Side-chain replacements in a nanobody against a plasmid stabilization protein

The target is a plasmid stabilization system protein from Yersiniaceae, possibly a single domain of it.

Target sequence: MSRYKIAREAQDDLFDIQRYSQAHWGKAQSDKYLSELSDLFSLLATHPDMGRPVSFHKDLFRFPHQHHVAYFLTTPAGLIFIAIMHKSRSPADTLSMRLHEPEASYQVMLQD

Starting nanobody, numbered sequentially along the chain: EVQLVESGGGLVQAGGSLRLSCVASGILPVFLELAWYRQPPGNERDWVATIGGGTTNYADSVKGRFTVSRDNAKNTLYLQMNSLEPEDTATYYCWDRIYDIWGQGTLVTVSS

Predicted starting complex, target first:
Amino acid sequence: MSRYKIAREAQDDLFDIQRYSQAHWGKAQSDKYLSELSDLFSLLATHPDMGRPVSFHKDLFRFPHQHHVAYFLTTPAGLIFIAIMHKSRSPADTLSMRLHEPEASYQVMLQD
Amino acid sequence: EVQLVESGGGLVQAGGSLRLSCVASGILPVFLELAWYRQPPGNERDWVATIGGGTTNYADSVKGRFTVSRDNAKNTLYLQMNSLEPEDTATYYCWDRIYDIWGQGTLVTVSS
Repeated sequence: MSRYKIAREAQDDLFDIQRYSQAHWGKAQSDKYLSELSDLFSLLATHPDMGRPVSFHKDLFRFPHQHHVAYFLTTPAGLIFIAIMHKSRSPADTLSMRLHEPEASYQVMLQD
Repeated sequence: EVQLVESGGGLVQAGGSLRLSCVASGILPVFLELAWYRQPPGNERDWVATIGGGTTNYADSVKGRFTVSRDNAKNTLYLQMNSLEPEDTATYYCWDRIYDIWGQGTLVTVSS
């Protein structure tokens, strides 16, 4: 579906997940997990109200999947995944940096 | 930046087999909606096969002979072509529907 995109930093998160999961779980389980994340992203793009709000940003939502939490922005053009973080990590510093200043967040949304 | 690069084309005799590769950079292929197209000499570009969202689809002319697969660890999409016919002679292109990006193509020549 063309209803979501993955920001550069979230693409890096997914490469890290692929390397970790393949090293610790093997190729078959890593491939299965990545396919599940891909299916989840498509599902969220269709039903964005499944996401739970993240309190410091009105367009920022999260949805957990097994070991990770996906963070995404809603925009008129669809979803933008900005982070996929292990559920044990505190998200605040990472999300703040990836959203930039409040004006930078407006720039992302206004480019629609 | 997402880029696609095809390889593996060449000269092969009818009845033979060939495996094409499409290397994606900047994103894991499981998060793309990828397709193979081909352009026979002097003709328009024709759809061959699509892989995305956990499904695969094939043009009727290649069903049973061509198989699409991907390898997340290598960031690569494959097209396995078996029982090749002279009519399969074409430049083969990899394309992603989400980002609308084409590779430069790889030439396959099937001799009788």

However plausible they look, all structures and binding effects here were computed, not measured.

The first design combined V30T and Y99D. In CDR1, Val30 lay against the target's Leu34 and Ser35, with a backbone hydrogen bond to Ser38. In CDR3, Tyr99 rested on the target's Lys5 and hydrogen-bonded to the backbone of Ile6. Predicted binding was weaker, so the starting nanobody remained the incumbent. The variant could not be placed reliably. Both replacements made a contact surface more polar, but their effects could not be separated.

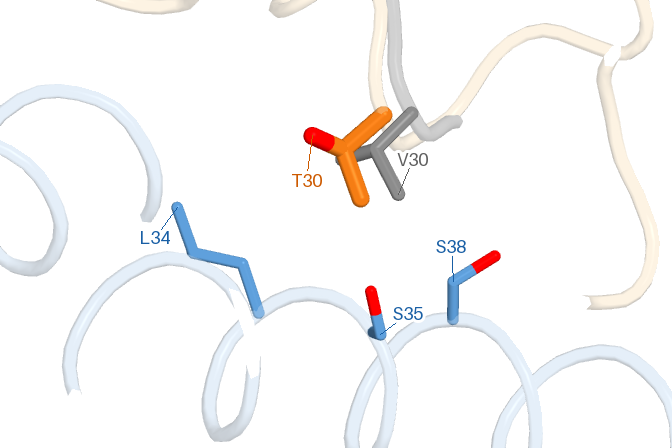
V30T near the target's Leu34, Ser35 and Ser38, with the old side chain gray, the new one orange and target residues blue. Only one of the repeated predictions is pictured each time, with dashes for its possible hydrogen bonds; the text goes by what most predictions agree on, which may be fewer bonds.

G54D put a carboxylate on a CDR2 glycine that had no persistent contact with the target. It was predicted to be harmless, but offered no gain and was not kept. The pose was too uncertain to show what the aspartate did.

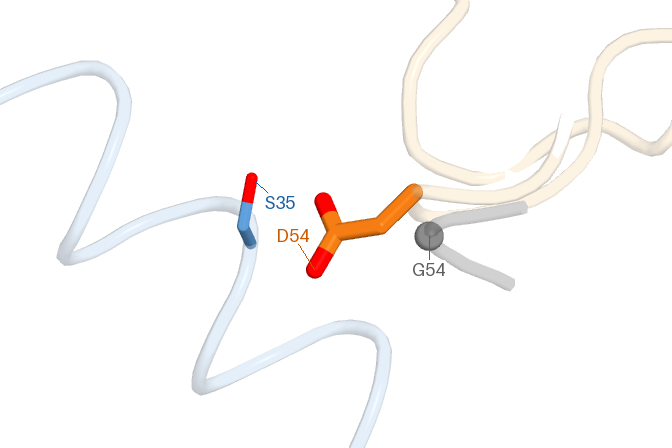
G54D near the target's Ser35.

G26I replaced a CDR1 glycine that only grazed the target's Gln11 and Phe15. Computed binding went down, and the incumbent stayed. No dependable pose emerged, though a branched side chain may crowd this spot or restrict a backbone that needs glycine's freedom.

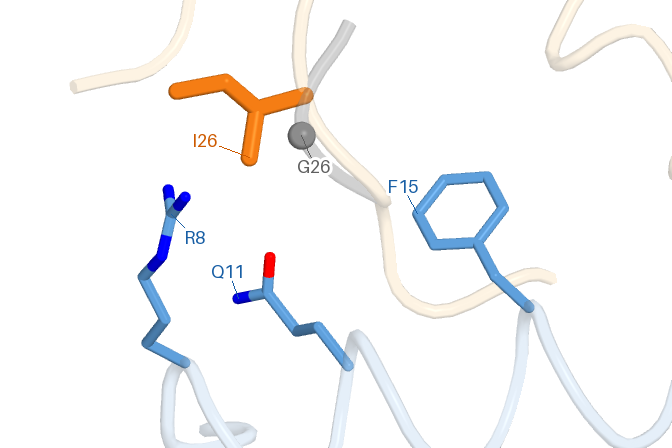
G26I overlaid on the earlier pose, with the target's Arg8, Gln11 and Phe15.

Y99F removed the hydroxyl from the tyrosine that met the target's Lys5 and Ile6. Predicted binding was about the same, and the tyrosine was retained. With the variant's placement in doubt, this said little about whether the ring alone could preserve the contact.

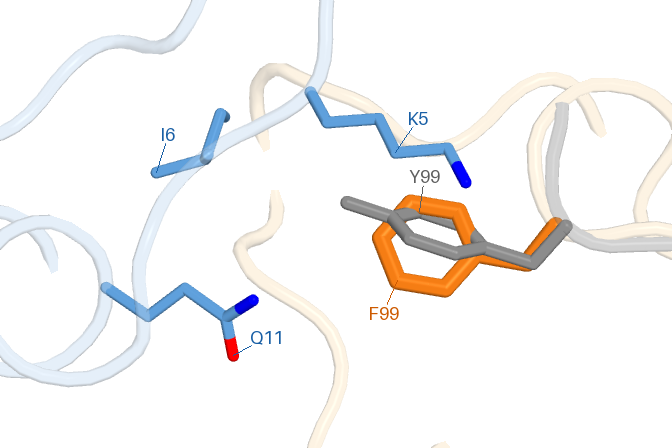
Y99F overlaid on the earlier pose, with the target's Lys5, Ile6 and Gln11.

L28E changed a CDR1 leucine nestled among the target's Leu14, Phe15, Gln18 and Leu34. It was predicted to weaken binding and was dropped. The model found no convincing arrangement, probably because burying a carboxylate on this mostly hydrophobic helical surface costs it its water without supplying a countercharge.

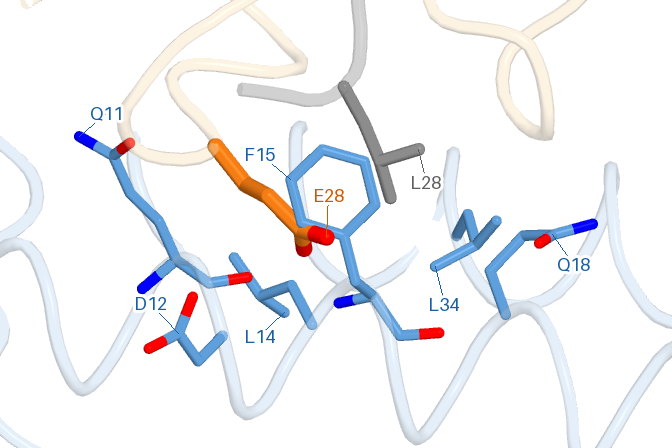
L28E overlaid on the earlier pose, with target residues including Leu14, Phe15, Gln18 and Leu34.

The next design paired V30L with Y99F, altering the valine beside the target's Leu34 and Ser35 and the tyrosine on Lys5. It was inferior by the score, leaving the incumbent in place, and its pose was unreliable. Since Y99F alone had been neutral in this background, suspicion fell on the leucine, which may be too long for the valine's space.

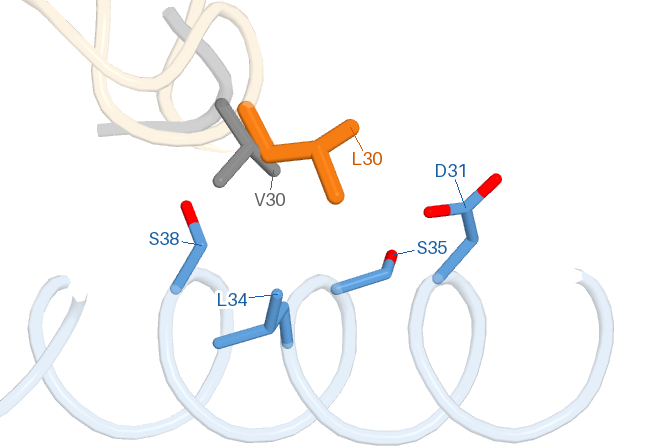
V30L with the target's Asp31, Leu34, Ser35 and Ser38.

G52R and T56I came together in CDR2, where neither original residue touched the target consistently. Predicted binding was stronger, and this design became the incumbent. Neither new side chain made a lasting contact, so the interface did not explain the gain, and neither replacement could be credited alone.

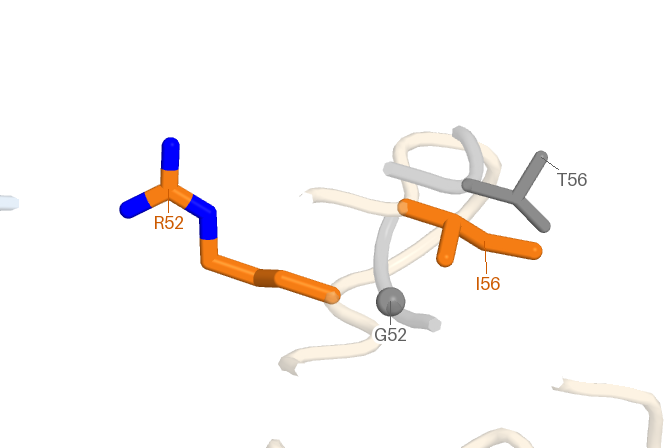
G52R and T56I, with no target residue close enough to draw.

L34V shortened the nanobody's own Leu34 in CDR1, and R97K exchanged one basic residue for another in CDR3. Neither position had a regular partner on the target. Computed binding went up, and both were carried forward. The new residues also lacked stable target contacts. An effect on how the loops were supported is possible, but only a guess.

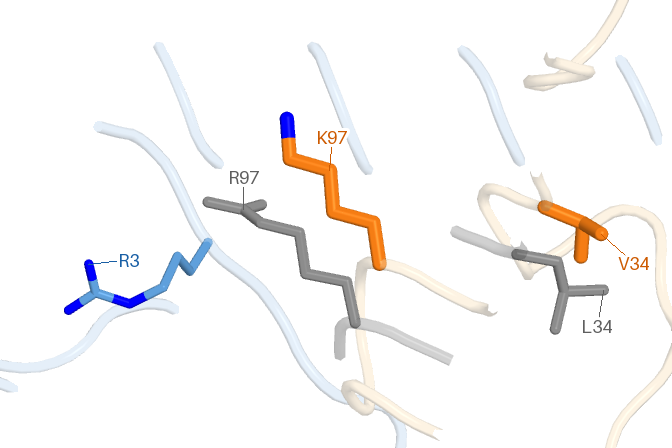
R97K and L34V, with the target's Arg3.

Y99F was then tried on this incumbent, again altering the residue that lay on the target's Lys5 and bonded to the Ile6 backbone. Predicted binding was much weaker, the pose was unresolved, and Tyr99 stayed. Phenylalanine has no hydroxyl to offer a backbone, which may have mattered more here. Given the earlier neutral result, any such cost seemed to depend on the rest of the nanobody.

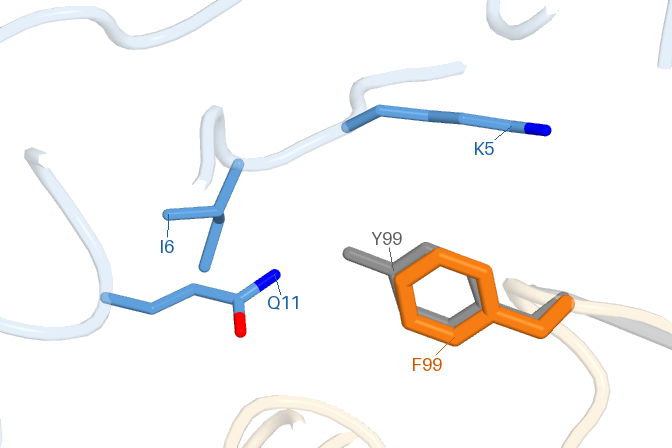
Y99F overlaid on the earlier pose, beside the target's Lys5, Ile6 and Gln11.

Another design joined G53R, at a CDR2 glycine that skimmed the target's Ser38 and Asp39, with Y99D at the tyrosine on Lys5. The pair was predicted to be very harmful and was discarded. Arg53 did contact and hydrogen-bond to the target's Ser42, and Asp99 formed a salt bridge with Lys5. However, the bond to the Ile6 backbone disappeared, and the nanobody's Phe31 lost touch with the target's Leu34. Exposed polar contacts compete with water, and these probably could not repay the lost packing and hydrogen bond.

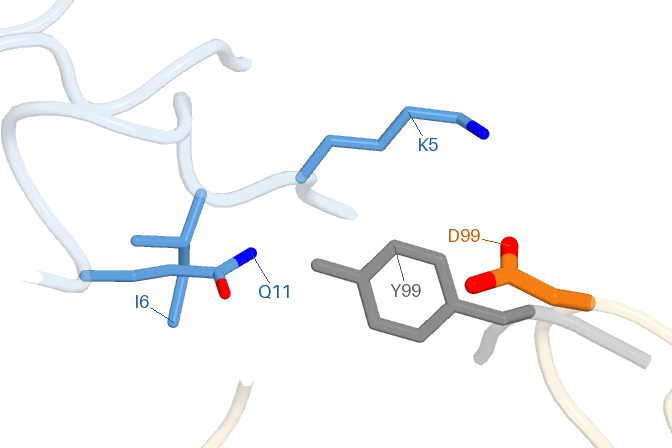
Y99D with the target's Lys5, Ile6 and Gln11.

F31Y and G53F enlarged the glycine near the target's Ser38 and Asp39 and added a hydroxyl to CDR1's Phe31, which sat among the target's Ile6, Leu14, Leu34, Leu37, Ser38 and Phe41. Computed binding fell sharply, and neither was kept. No trustworthy complex was obtained. A hydroxyl in that greasy pocket or a bulky ring against the helix could each have been responsible.

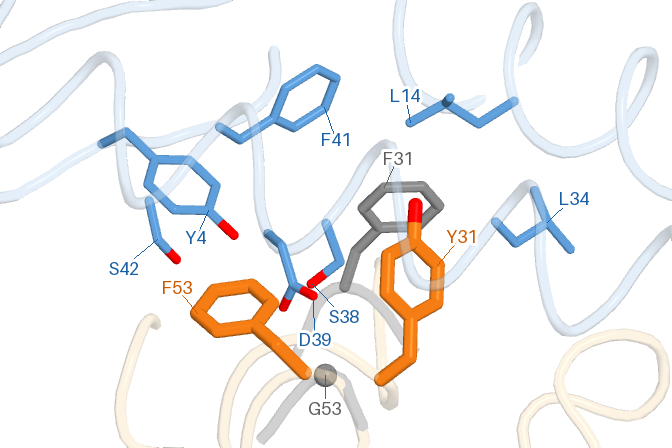
F31Y and G53F overlaid on the earlier pose, with target residues including Leu14, Leu34, Ser38, Asp39 and Phe41.

G26T put a small polar side chain on the glycine at the edge of the target's Gln11 and Phe15. This design was far inferior by the score and was set aside, its pose uncertain. Threonine and isoleucine differ in polarity but both branch next to the backbone, suggesting that the trouble was space or loop shape.

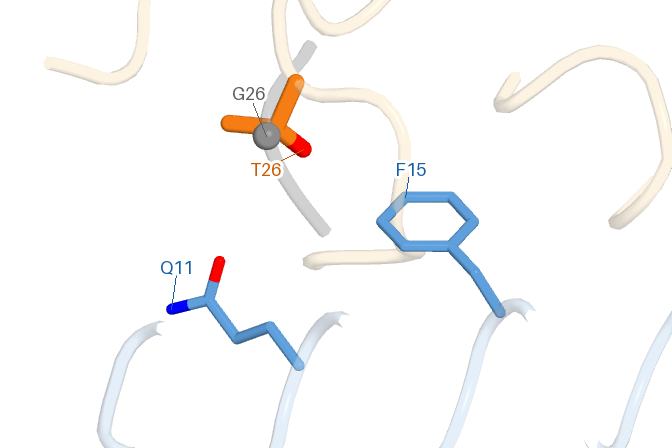
G26T overlaid on the earlier pose, with the target's Gln11 and Phe15.

F31W placed a larger aromatic where the phenylalanine met the target's Ile6, Phe41 and neighboring leucines. It was predicted to weaken binding greatly, so Phe31 remained. The variant had no well-defined placement. As the only replacement, tryptophan accounted for the drop, most likely because the pocket had no room for it.

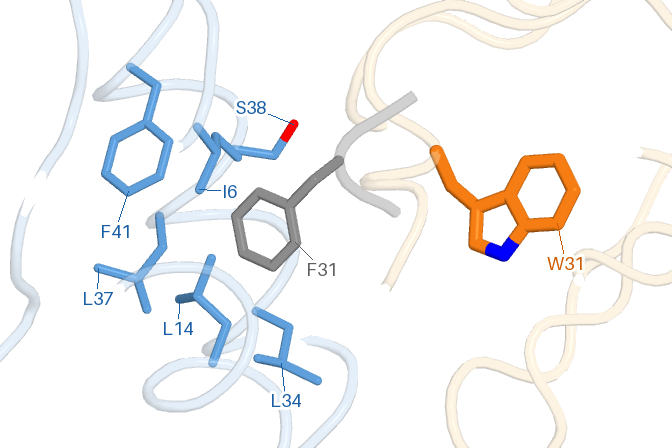
F31W overlaid on the earlier pose, with the target's Ile6, Leu14, Leu34, Leu37, Ser38 and Phe41.

I98L changed the branching of a CDR3 residue that leaned on the target's Tyr4. Computed binding hardly moved, and the incumbent was unchanged. Leucine leaned on the same ring, so this contact appeared to accept either hydrophobic shape.

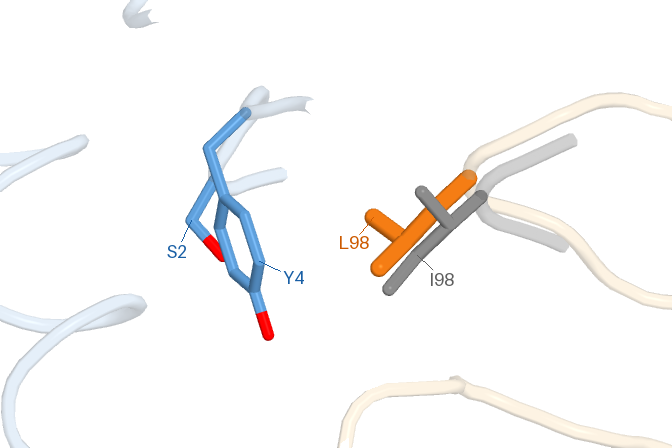
I98L with the target's Ser2 and Tyr4.

F31W was next combined with Y99R, changing both the pocket phenylalanine and the tyrosine on the target's Lys5. Predicted binding was far weaker, and both were rejected. The pose could not be established. Arginine might be repelled by Lys5, but tryptophan alone had already caused a large drop, so the arginine's share was unknown.

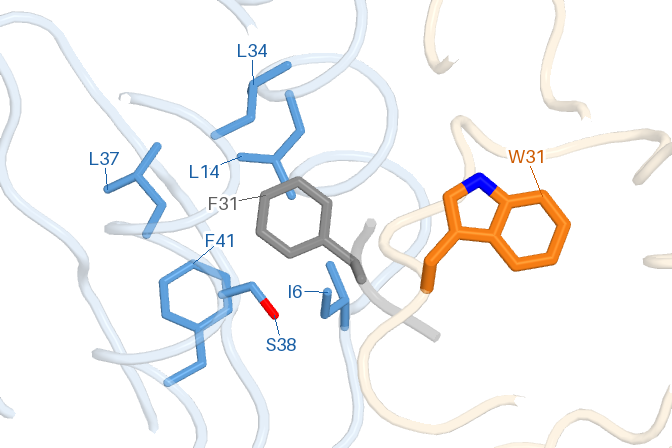
F31W overlaid on the earlier pose, among the target's Ile6, Leu14, Leu34, Leu37, Ser38 and Phe41.

G54D returned in a background where Gly54 lightly brushed the target's Asp39. It was predicted to be helpful and entered the incumbent. Asp54 hydrogen-bonded to the target's Ser35, and the nanobody's Arg52 gained a hydrogen bond to Ser38. A carboxylate is a good acceptor for a serine hydroxyl, and it may also have helped settle the loop. That Arg52 was absent when G54D proved neutral could explain the difference, although other positions had changed too.

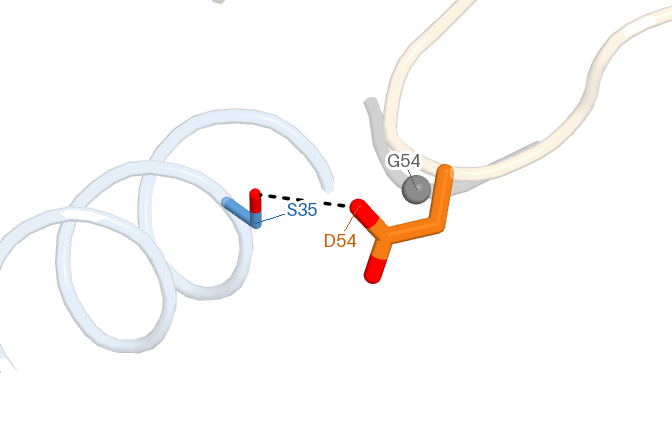
G54D beside the target's Ser35.

G53S added a small hydroxyl side chain to the neighboring glycine, which by then had no consistent target contact. It was predicted to strengthen binding and was kept. Ser53 hydrogen-bonded to the target's Asp39 and to the backbone of Ser35. Serine was probably short enough to fit close to the helix. The much larger arginine and phenylalanine had fared badly here, though only alongside other replacements.

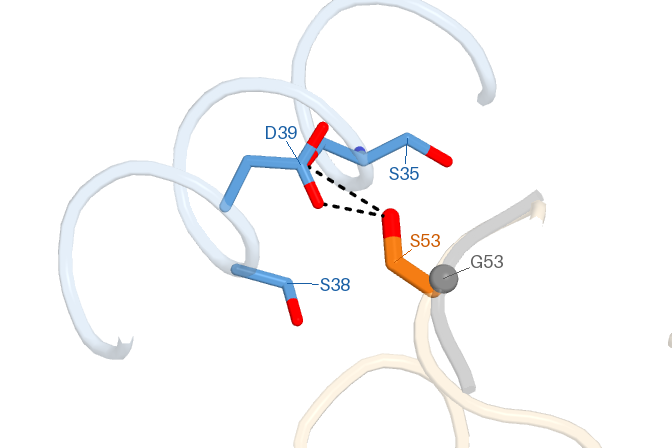
G53S with the target's Ser35, Ser38 and Asp39.

That design was the best overall, carrying L34V, G52R, G53S, G54D, T56I and R97K. Its predicted binding was far stronger than the starting nanobody's, and its interface was modelled with confidence.

Final sequence: EVQLVESGGGLVQAGGSLRLSCVASGILPVFLEVAWYRQPPGNERDWVATIRSDTINYADSVKGRFTVSRDNAKNTLYLQMNSLEPEDTATYYCWDKIYDIWGQGTLVTVSS

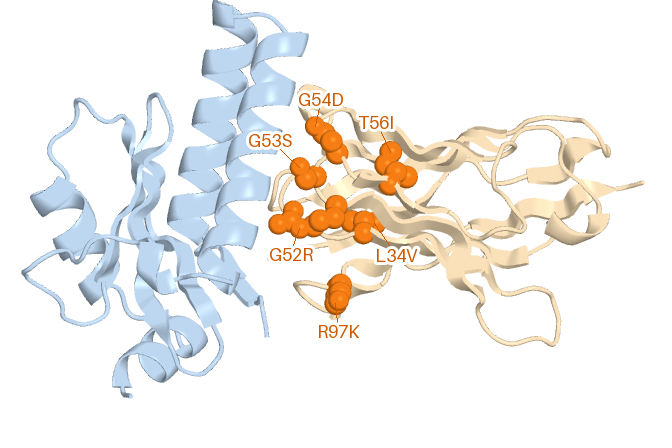
The final complex, with the target pale blue, the nanobody pale orange and side chains that differ from the start as orange spheres.

For this target, the predictions favor a closely fitted hydrophobic CDR1: Leu28 against the target's Leu14 and Phe15, Val30 against its Leu34, and Phe31 in the pocket lined by Ile6, Leu14, Leu34, Leu37 and Phe41. In CDR3 they favor Tyr99 on the target's Lys5, bonding to the Ile6 backbone, and isoleucine or leucine at position 98 against Tyr4.

Beside that core, the predictions favor hydrogen-bonding side chains in CDR2. In the final model, Arg52 reached the target's Tyr4, Ser38 and Ser42, Ser53 engaged Ser35 and Asp39, and Asp54 bonded to Ser35. The framework's Arg70 and Asn72 added bonds to the target's Ser35 and Asp31, respectively, though neither position was varied.

The predictions argue against branched residues at the nanobody's position 26, a negative charge at 28, tryptophan at 31 and giving up Tyr99. Less firmly, because those replacements came in pairs, they also discourage threonine or leucine at 30, tyrosine at 31 and bulky side chains at 53.